Mutational analysis of a nanobody designed against glutaredoxin

The target was a glutaredoxin from Enterobacteriaceae, or possibly one domain of it. The site addressed by the binder, a nanobody (VHH), comprised a helical surface of mixed hydrophobic and basic character, an adjoining strand and nearby loops.

Target sequence: MKLYIYDHCPYCLKARMIFGLKNIPVELHVLLNDDAETPTRMVGQKQVPILQKDDSRYMPESMDIVHYVDKLDGKPLLTGKRSPCH

Starting nanobody: DVQLVESGGGLVQPGGSLRLSCAASGFTHGINSMGWFRQAPGKEREFIGAIMLYVGEIYYAVSEKGRFTISRDNSKNTLYLQMNSLRPEDTAVYYCAATSHYRSSGVYENWFKYWGQGTLVTVSS

Computed backbone of the complex, before any changes:
């Protein structure tokens, strides 16, 4: 799987966290911050993170990526957050 | 030099409460996230929960429903774990973990790079 991100992207860090917690390999692909063309071609808008799944289909939205990856091994690790920090 | 120091472990009776602290120092580029893990004798290390500091979100392991609360003190770079309704099966060495702000590229990323020495929590009559 491939994860497309911008540098210094807080929502991208959520997607990276779940791969690390589940110990699931992923290729990180860092786009230039002014590259709107690549995300728009993939998912129809300038938005990261974008997961490219093993079937080559793209998945936007950091929360959707987190839930997808958490469920891949049939052993979900995370619940919803109990209380926001802010 | 980067350091995480856990404290607050000890002996507590079943049904009791305990608050663990993790003091972080030496992070010159800031801290991206912090978390709590535990390891009971003869078992694999278990994730308890984590905070994503930039977005201010807290995530808990499904196994820790409702008994543990993660919080932090921004002014002291300190992470807390409030543990309530403790049971003998909560007996373990509790570890604080952190990652600083940095990039990596490759096939995968191991999220937590820095670990404390652990603090022992014993829940027994």

Residues are numbered sequentially along each chain, not by an antibody scheme. All structures and binding effects were computed rather than measured, and are at best plausible estimates.

In the starting model, the binder's CDR2 and CDR3 loops covered the target helix from Pro10 to Leu21. CDR3 also formed backbone hydrogen bonds with target Val26 and Leu28, as did the framework with target Leu77 and Thr79. Each variant was made from the running best, initially this design, and compared with it.

(1) Y108L replaced a CDR3 tyrosine that lay against target Ile24 and Pro25 and shared a backbone hydrogen bond with Val26. Predicted affinity was essentially unchanged, and the mutation was not kept. The leucine touched target Arg16 instead, while binder Glu109 lost its salt bridge to that arginine and binder Tyr102 gained contact with it. Gains and losses may have balanced.

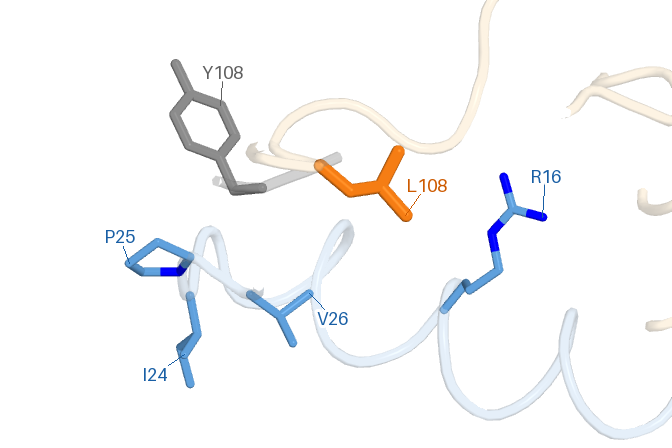
Y108L, with the old side chain in gray, the new one in orange, and target Arg16, Ile24, Pro25 and Val26 in blue. The close-ups each come from a single predicted structure, whose polar contacts are dashed; the description keeps to bonds found in a majority of the models.

(2) N32Y+W111M altered Asn32 in CDR1, which touched target Leu13, and Trp111 in CDR3, which rested on target Leu13, Arg16 and Met17. The variant was a poorer predicted binder and was set aside. It could not be placed reliably on the target. Crowding near Leu13 or loss of a flat ring against the helix could have been responsible, but the mutations were not separated.

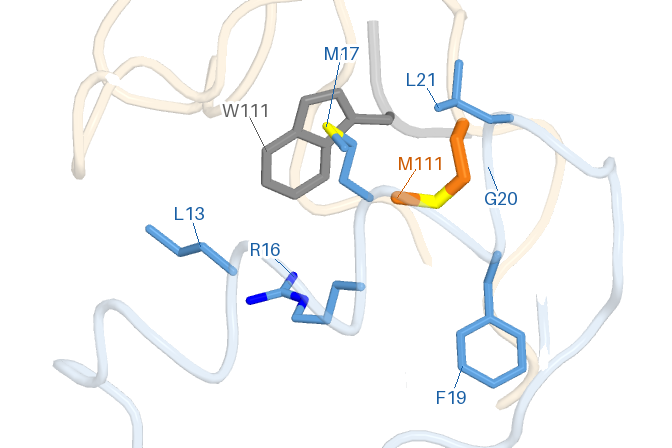
W111M, shown with target Leu13, Arg16, Met17 and their neighbours.

(3) V55G removed a CDR2 side chain that contacted target Pro10. Predicted binding stayed about level, leaving the starting design in place. The glycine only grazed target His86, but binder Tyr54 took up contact with Pro10, which may have compensated for the missing valine.

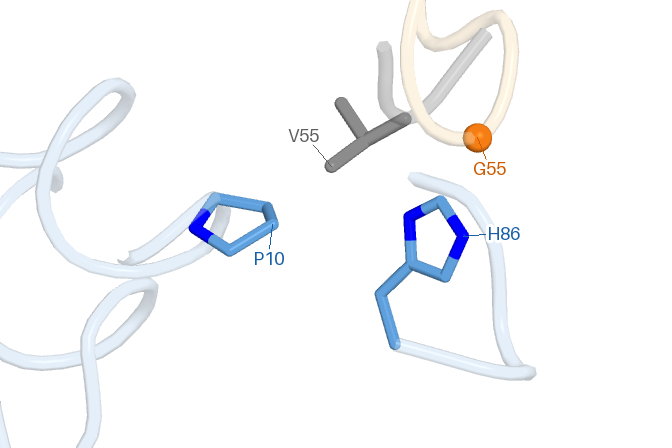
V55G, shown with target Pro10 and His86.

(4) E109W exchanged the CDR3 glutamate that lay along target Arg16 and formed a salt bridge with it. Predicted affinity decreased, and the glutamate was retained. No dependable model of the complex emerged. Because variant 1 had lost the same salt bridge without a net penalty, the bulk of tryptophan probably mattered in addition to any effect of charge.

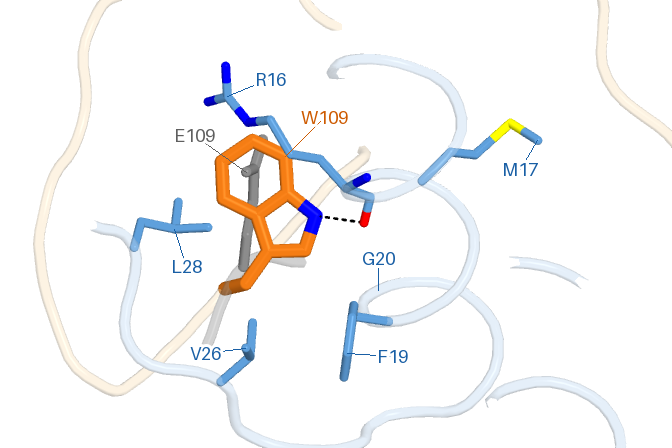
E109W, with target residues including Arg16, Phe19 and Gly20.

(5) W111Y put a smaller aromatic residue where the binder's tryptophan had covered target Leu13, Arg16 and Met17. This variant was expected to be a stronger binder and became the running best. Tyrosine reached the same residues, while binder Phe37 replaced Phe112 against target Leu21, and binder Tyr54 and Val55 gained contacts with target Pro10 and Tyr11, respectively. The smaller ring may have let the nanobody settle better along the helix, although the backbone bond to target Leu28 was lost.

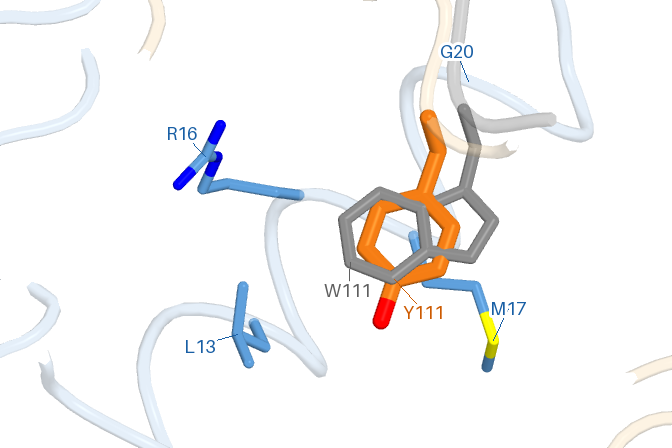
W111Y beside target Leu13, Arg16, Met17 and Gly20.

(6) Y59F+V107I changed Tyr59 in CDR2, then in contact with target Met17, Met63, Leu78 and Lys81, and Val107 in CDR3, whose backbone bonded to target Val26. Predicted affinity increased, and both mutations were carried forward. Phe59 lay among target Lys14, Met17, Met63 and Leu78, while Ile107 kept the backbone bond and added contact with target Pro25. Removing a hydroxyl from largely nonpolar surroundings and extending a side chain toward the proline were both plausible benefits, though neither was tested alone.

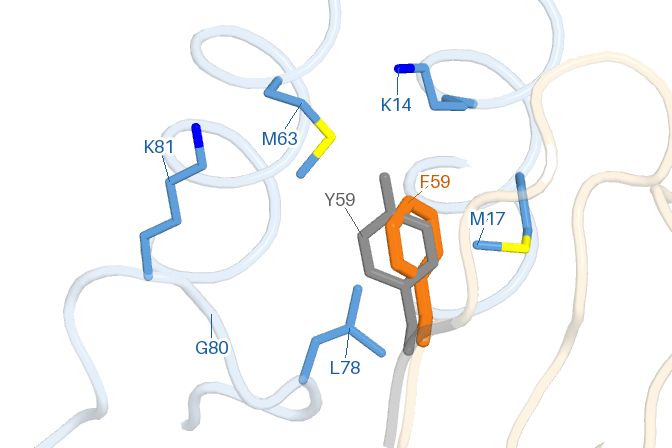
Y59F among target residues including Lys14, Met17, Met63 and Leu78.

(7) A50L+Y111W enlarged a CDR2 alanine that scarcely reached target Met17 and restored tryptophan where Tyr111 met target Leu13, Arg16 and Met17. There was no appreciable change in predicted binding, and neither mutation was adopted. Leu50 contacted target Met17 and Leu21, and Trp111 added target Gly20 to the tyrosine's partners. This extra hydrophobic contact may have been offset by losses elsewhere, including that of binder Phe37 against Leu21.

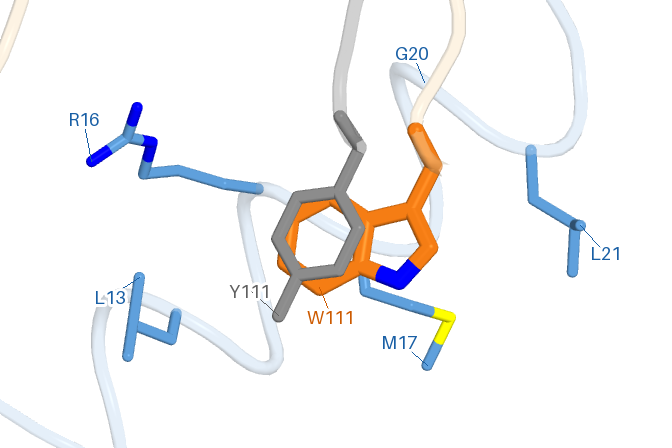
Y111W in the double variant, with target Leu13, Arg16, Met17, Gly20 and Leu21.

(8) Y111W alone replaced the same tyrosine over target Leu13, Arg16 and Met17. Predicted binding was weaker, so Tyr111 remained. Tryptophan touched the same residues, but binder Glu109 lost contact with target Phe19 and Gly20, suggesting that the larger ring disturbed the neighbouring loop. By comparison, A50L appeared to have compensated for the tryptophan in variant 7.

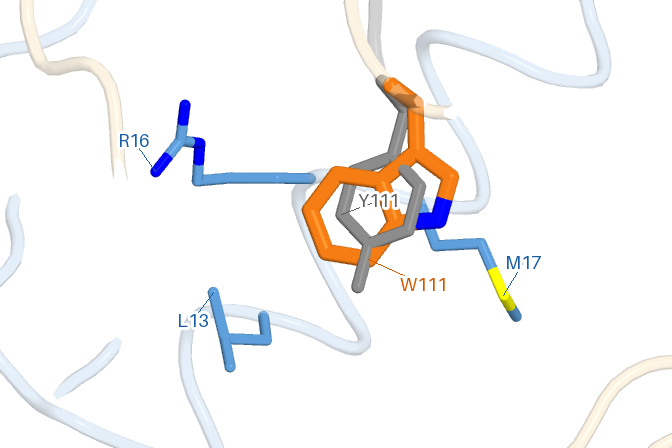
Y111W as a single mutation, with target Leu13, Arg16 and Met17.

(9) M52L+Y108N altered Met52 in CDR2, which lay across target Lys14 and Met17, and Tyr108, now against target Asn23 and Pro25. The pair was expected to bind more weakly and was dropped. Leu52 kept only the Lys14 contact. Asn108 hydrogen-bonded to target Arg16 and took over the backbone bond to Val26, while binder Glu109 lost its salt bridge. Either reduced coverage of Met17 or the rearrangement around Arg16 could have accounted for the decline.

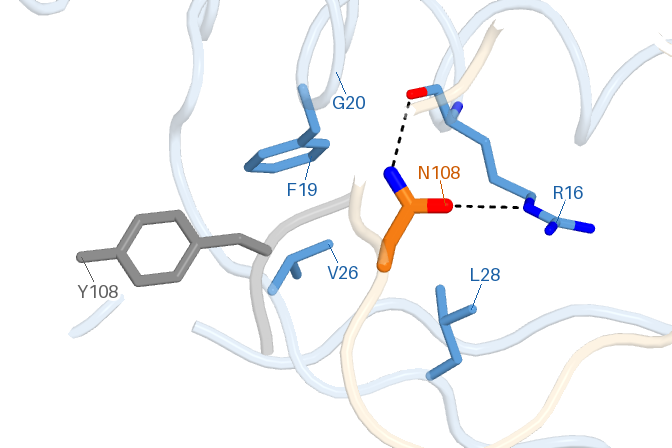
Y108N, with the old binder laid onto the new pose, near target Arg16, Val26 and Leu28.

(10) Y108Q introduced a longer amide in place of the binder tyrosine beside target Asn23 and Pro25. Predicted affinity held steady, and the running best stood. Gln108 made the same contacts as Asn108 had, including hydrogen bonds to target Arg16, but the Glu109 salt bridge survived. An aromatic ring therefore seemed dispensable here, although this did not establish which mutation had harmed variant 9.

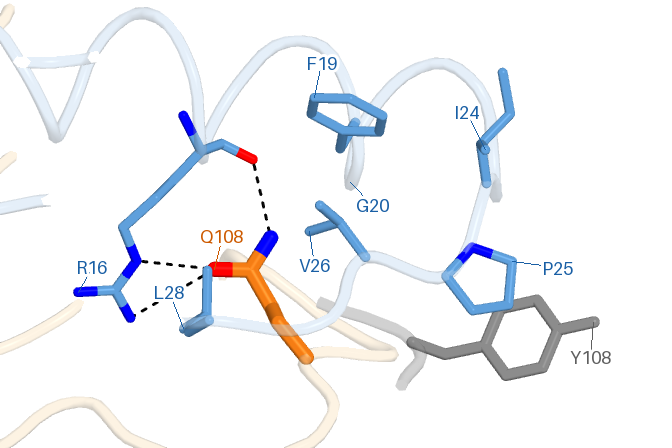
Y108Q, with target residues including Arg16, Pro25, Val26 and Leu28.

(11) A50L, now by itself, extended the binder alanine at the fringe of target Met17. The variant was a comparable predicted binder and was not retained. Leucine again reached target Met17 and Leu21, and again binder Phe37 lost contact with Leu21 and Ile107 lost its backbone bond to target Val26. The larger side chain apparently traded one set of interactions for another.

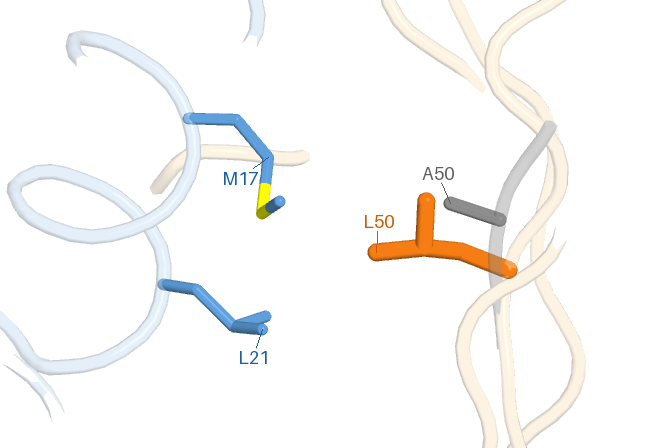
A50L beside target Met17 and Leu21.

(12) M52E+E109P replaced the binder methionine spanning target Lys14 and Met17, together with the glutamate that paired with target Arg16 and touched Phe19 and Gly20. Predicted affinity decreased sharply, and the variant was discarded. Its placement was too uncertain for contacts to be assigned. A charge beside nonpolar Met17, loss of the salt bridge and proline's restriction of the CDR3 backbone were all possible causes.

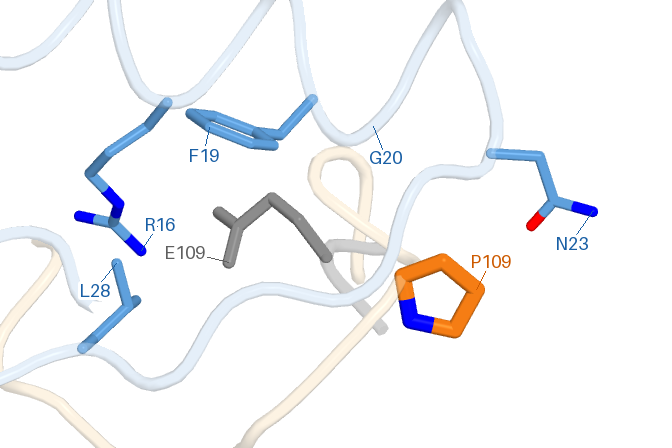
E109P, with target residues including Arg16, Phe19 and Gly20.

(13) E57M removed the charge from a CDR2 residue that formed a salt bridge with target Lys14. The result was a poorer predicted binder, and Glu57 was kept. Methionine still touched Lys14 and also reached target Met63 and Arg82, but the broader contact apparently could not replace the pairing of opposite charges.

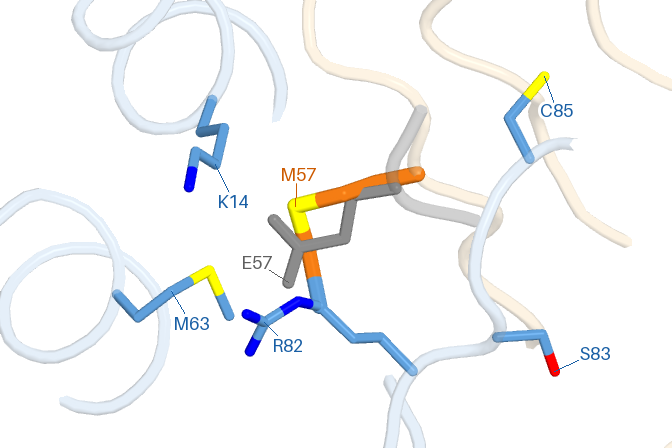
E57M, with target residues including Lys14, Met63 and Arg82.

(14) V55Y+F59W enlarged binder Val55, which touched target Tyr11, and Phe59, which sat among target Lys14, Met17, Met63 and Leu78. Predicted binding weakened, and neither mutation went forward. Tyr55 contacted target Pro10 instead, while Trp59 added target Val66 and Gly80, and the backbone pairing of CDR3 shifted. The extra bulk may have altered how the nanobody sat, but the effect could not be assigned to either position.

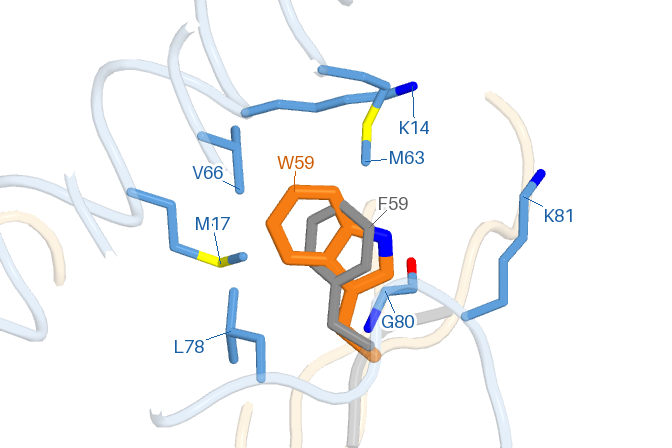
F59W among target residues including Met17, Met63, Val66 and Leu78.

(15) G106N gave a side chain to a CDR3 glycine that only brushed target Val26. The variant was expected to be a weaker binder and was rejected. Asparagine made only marginal contact with target Leu28. Binder Ile107 lost its backbone bond to Val26, but neutral variants had lost it too, so the contacts offered no clear explanation. The loop may have depended on glycine's conformational freedom.

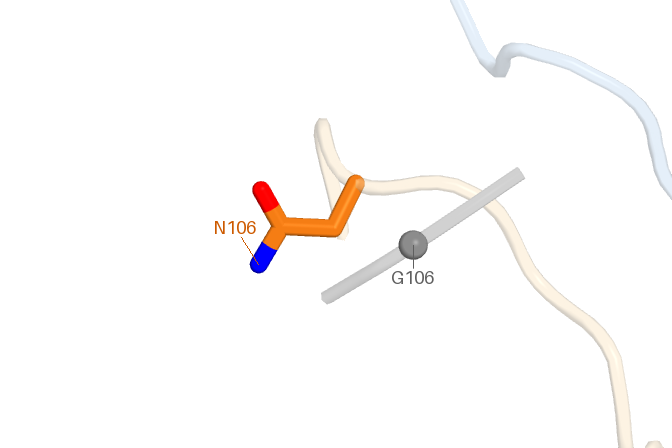
G106N, with the old binder laid onto the new pose and no target residue near enough to be drawn.

(16) V55L lengthened the CDR2 side chain lying against target Tyr11. Predicted affinity increased, making this variant the running best. Leucine spanned both target Pro10 and Tyr11, and binder His101 gained contact with target His8. Since glycine had earlier matched valine, valine may have contributed little, whereas leucine was perhaps long enough to cover both rings effectively.

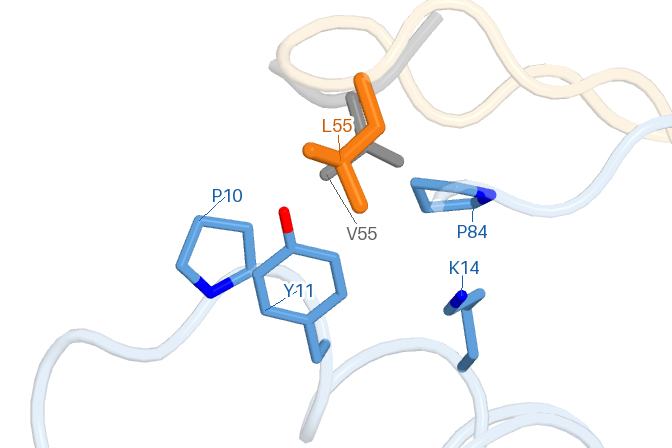
V55L beside target Pro10, Tyr11, Lys14 and Pro84.

(17) Y111W, now in the presence of Leu55, again replaced the binder tyrosine on target Leu13, Arg16 and Met17. Predicted binding was much weaker, and tyrosine was retained. Tryptophan kept those partners, but binder Met52 and Phe112 lost contact with Met17, and Phe112 replaced Phe37 against target Leu21. The larger ring probably disrupted the fit of its neighbours, though why the penalty exceeded that in variant 8 remained uncertain.

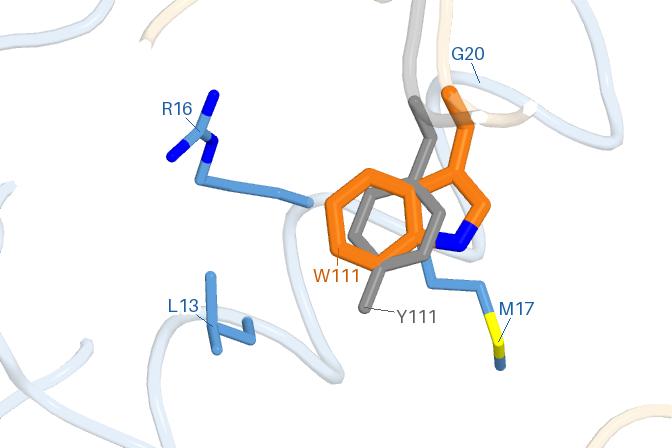
Y111W in the Leu55 background, with target Leu13, Arg16, Met17 and Gly20.

The best design overall was variant 16, which carried V55L+Y59F+V107I+W111Y relative to the start. It was a far better predicted binder than the starting nanobody, and its interface was modelled with moderate confidence.

Final nanobody: DVQLVESGGGLVQPGGSLRLSCAASGFTHGINSMGWFRQAPGKEREFIGAIMLYLGEIFYAVSEKGRFTISRDNSKNTLYLQMNSLRPEDTAVYYCAATSHYRSSGIYENYFKYWGQGTLVTVSS

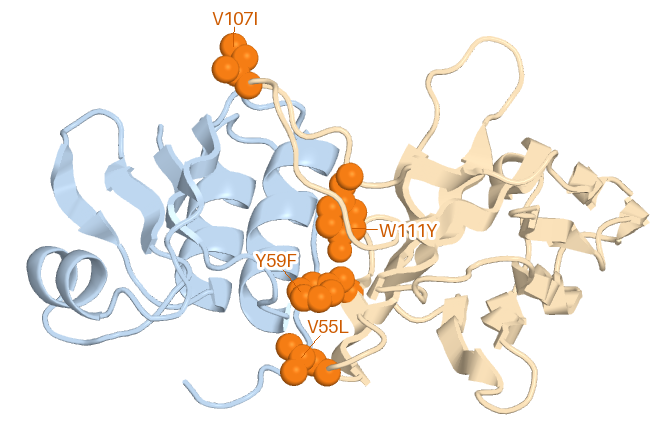
The final complex, with the target in pale blue, the binder in pale orange and the side chains that differ from the start as orange spheres.

Taken together, the predictions favored a binder that covered the target helix with closely fitting side chains and matched its basic residues with acidic ones. On the binder, this meant tyrosine at 111 over target Leu13, Arg16 and Met17, leucine at 55 across target Pro10 and Tyr11, and glutamates at 57 and 109 opposite target Lys14 and Arg16, respectively. Binder Phe59, in the patch formed by target Met17, Met63 and Leu78, and Ile107, beside target Pro25, were favored as a pair. Binder Met52 also covered Met17, although it was never varied alone. Framework residues Phe37, Phe47, Tyr60 and Val62 completed the modelled interface around target Leu21 and Leu77 to Thr79, but were not tested.

The predictions disfavored tryptophan as a single mutation at binder position 109 or 111, methionine in place of Glu57 and asparagine in place of Gly106. They also disfavored N32Y+W111M, M52L+Y108N, V55Y+F59W and especially M52E+E109P. Leucine at 50 and leucine or glutamine at 108 were tolerated without gain. Reaching more of the target was thus not sufficient for stronger predicted binding, which appeared to depend on side chains that suited both the target surface and their own neighbours.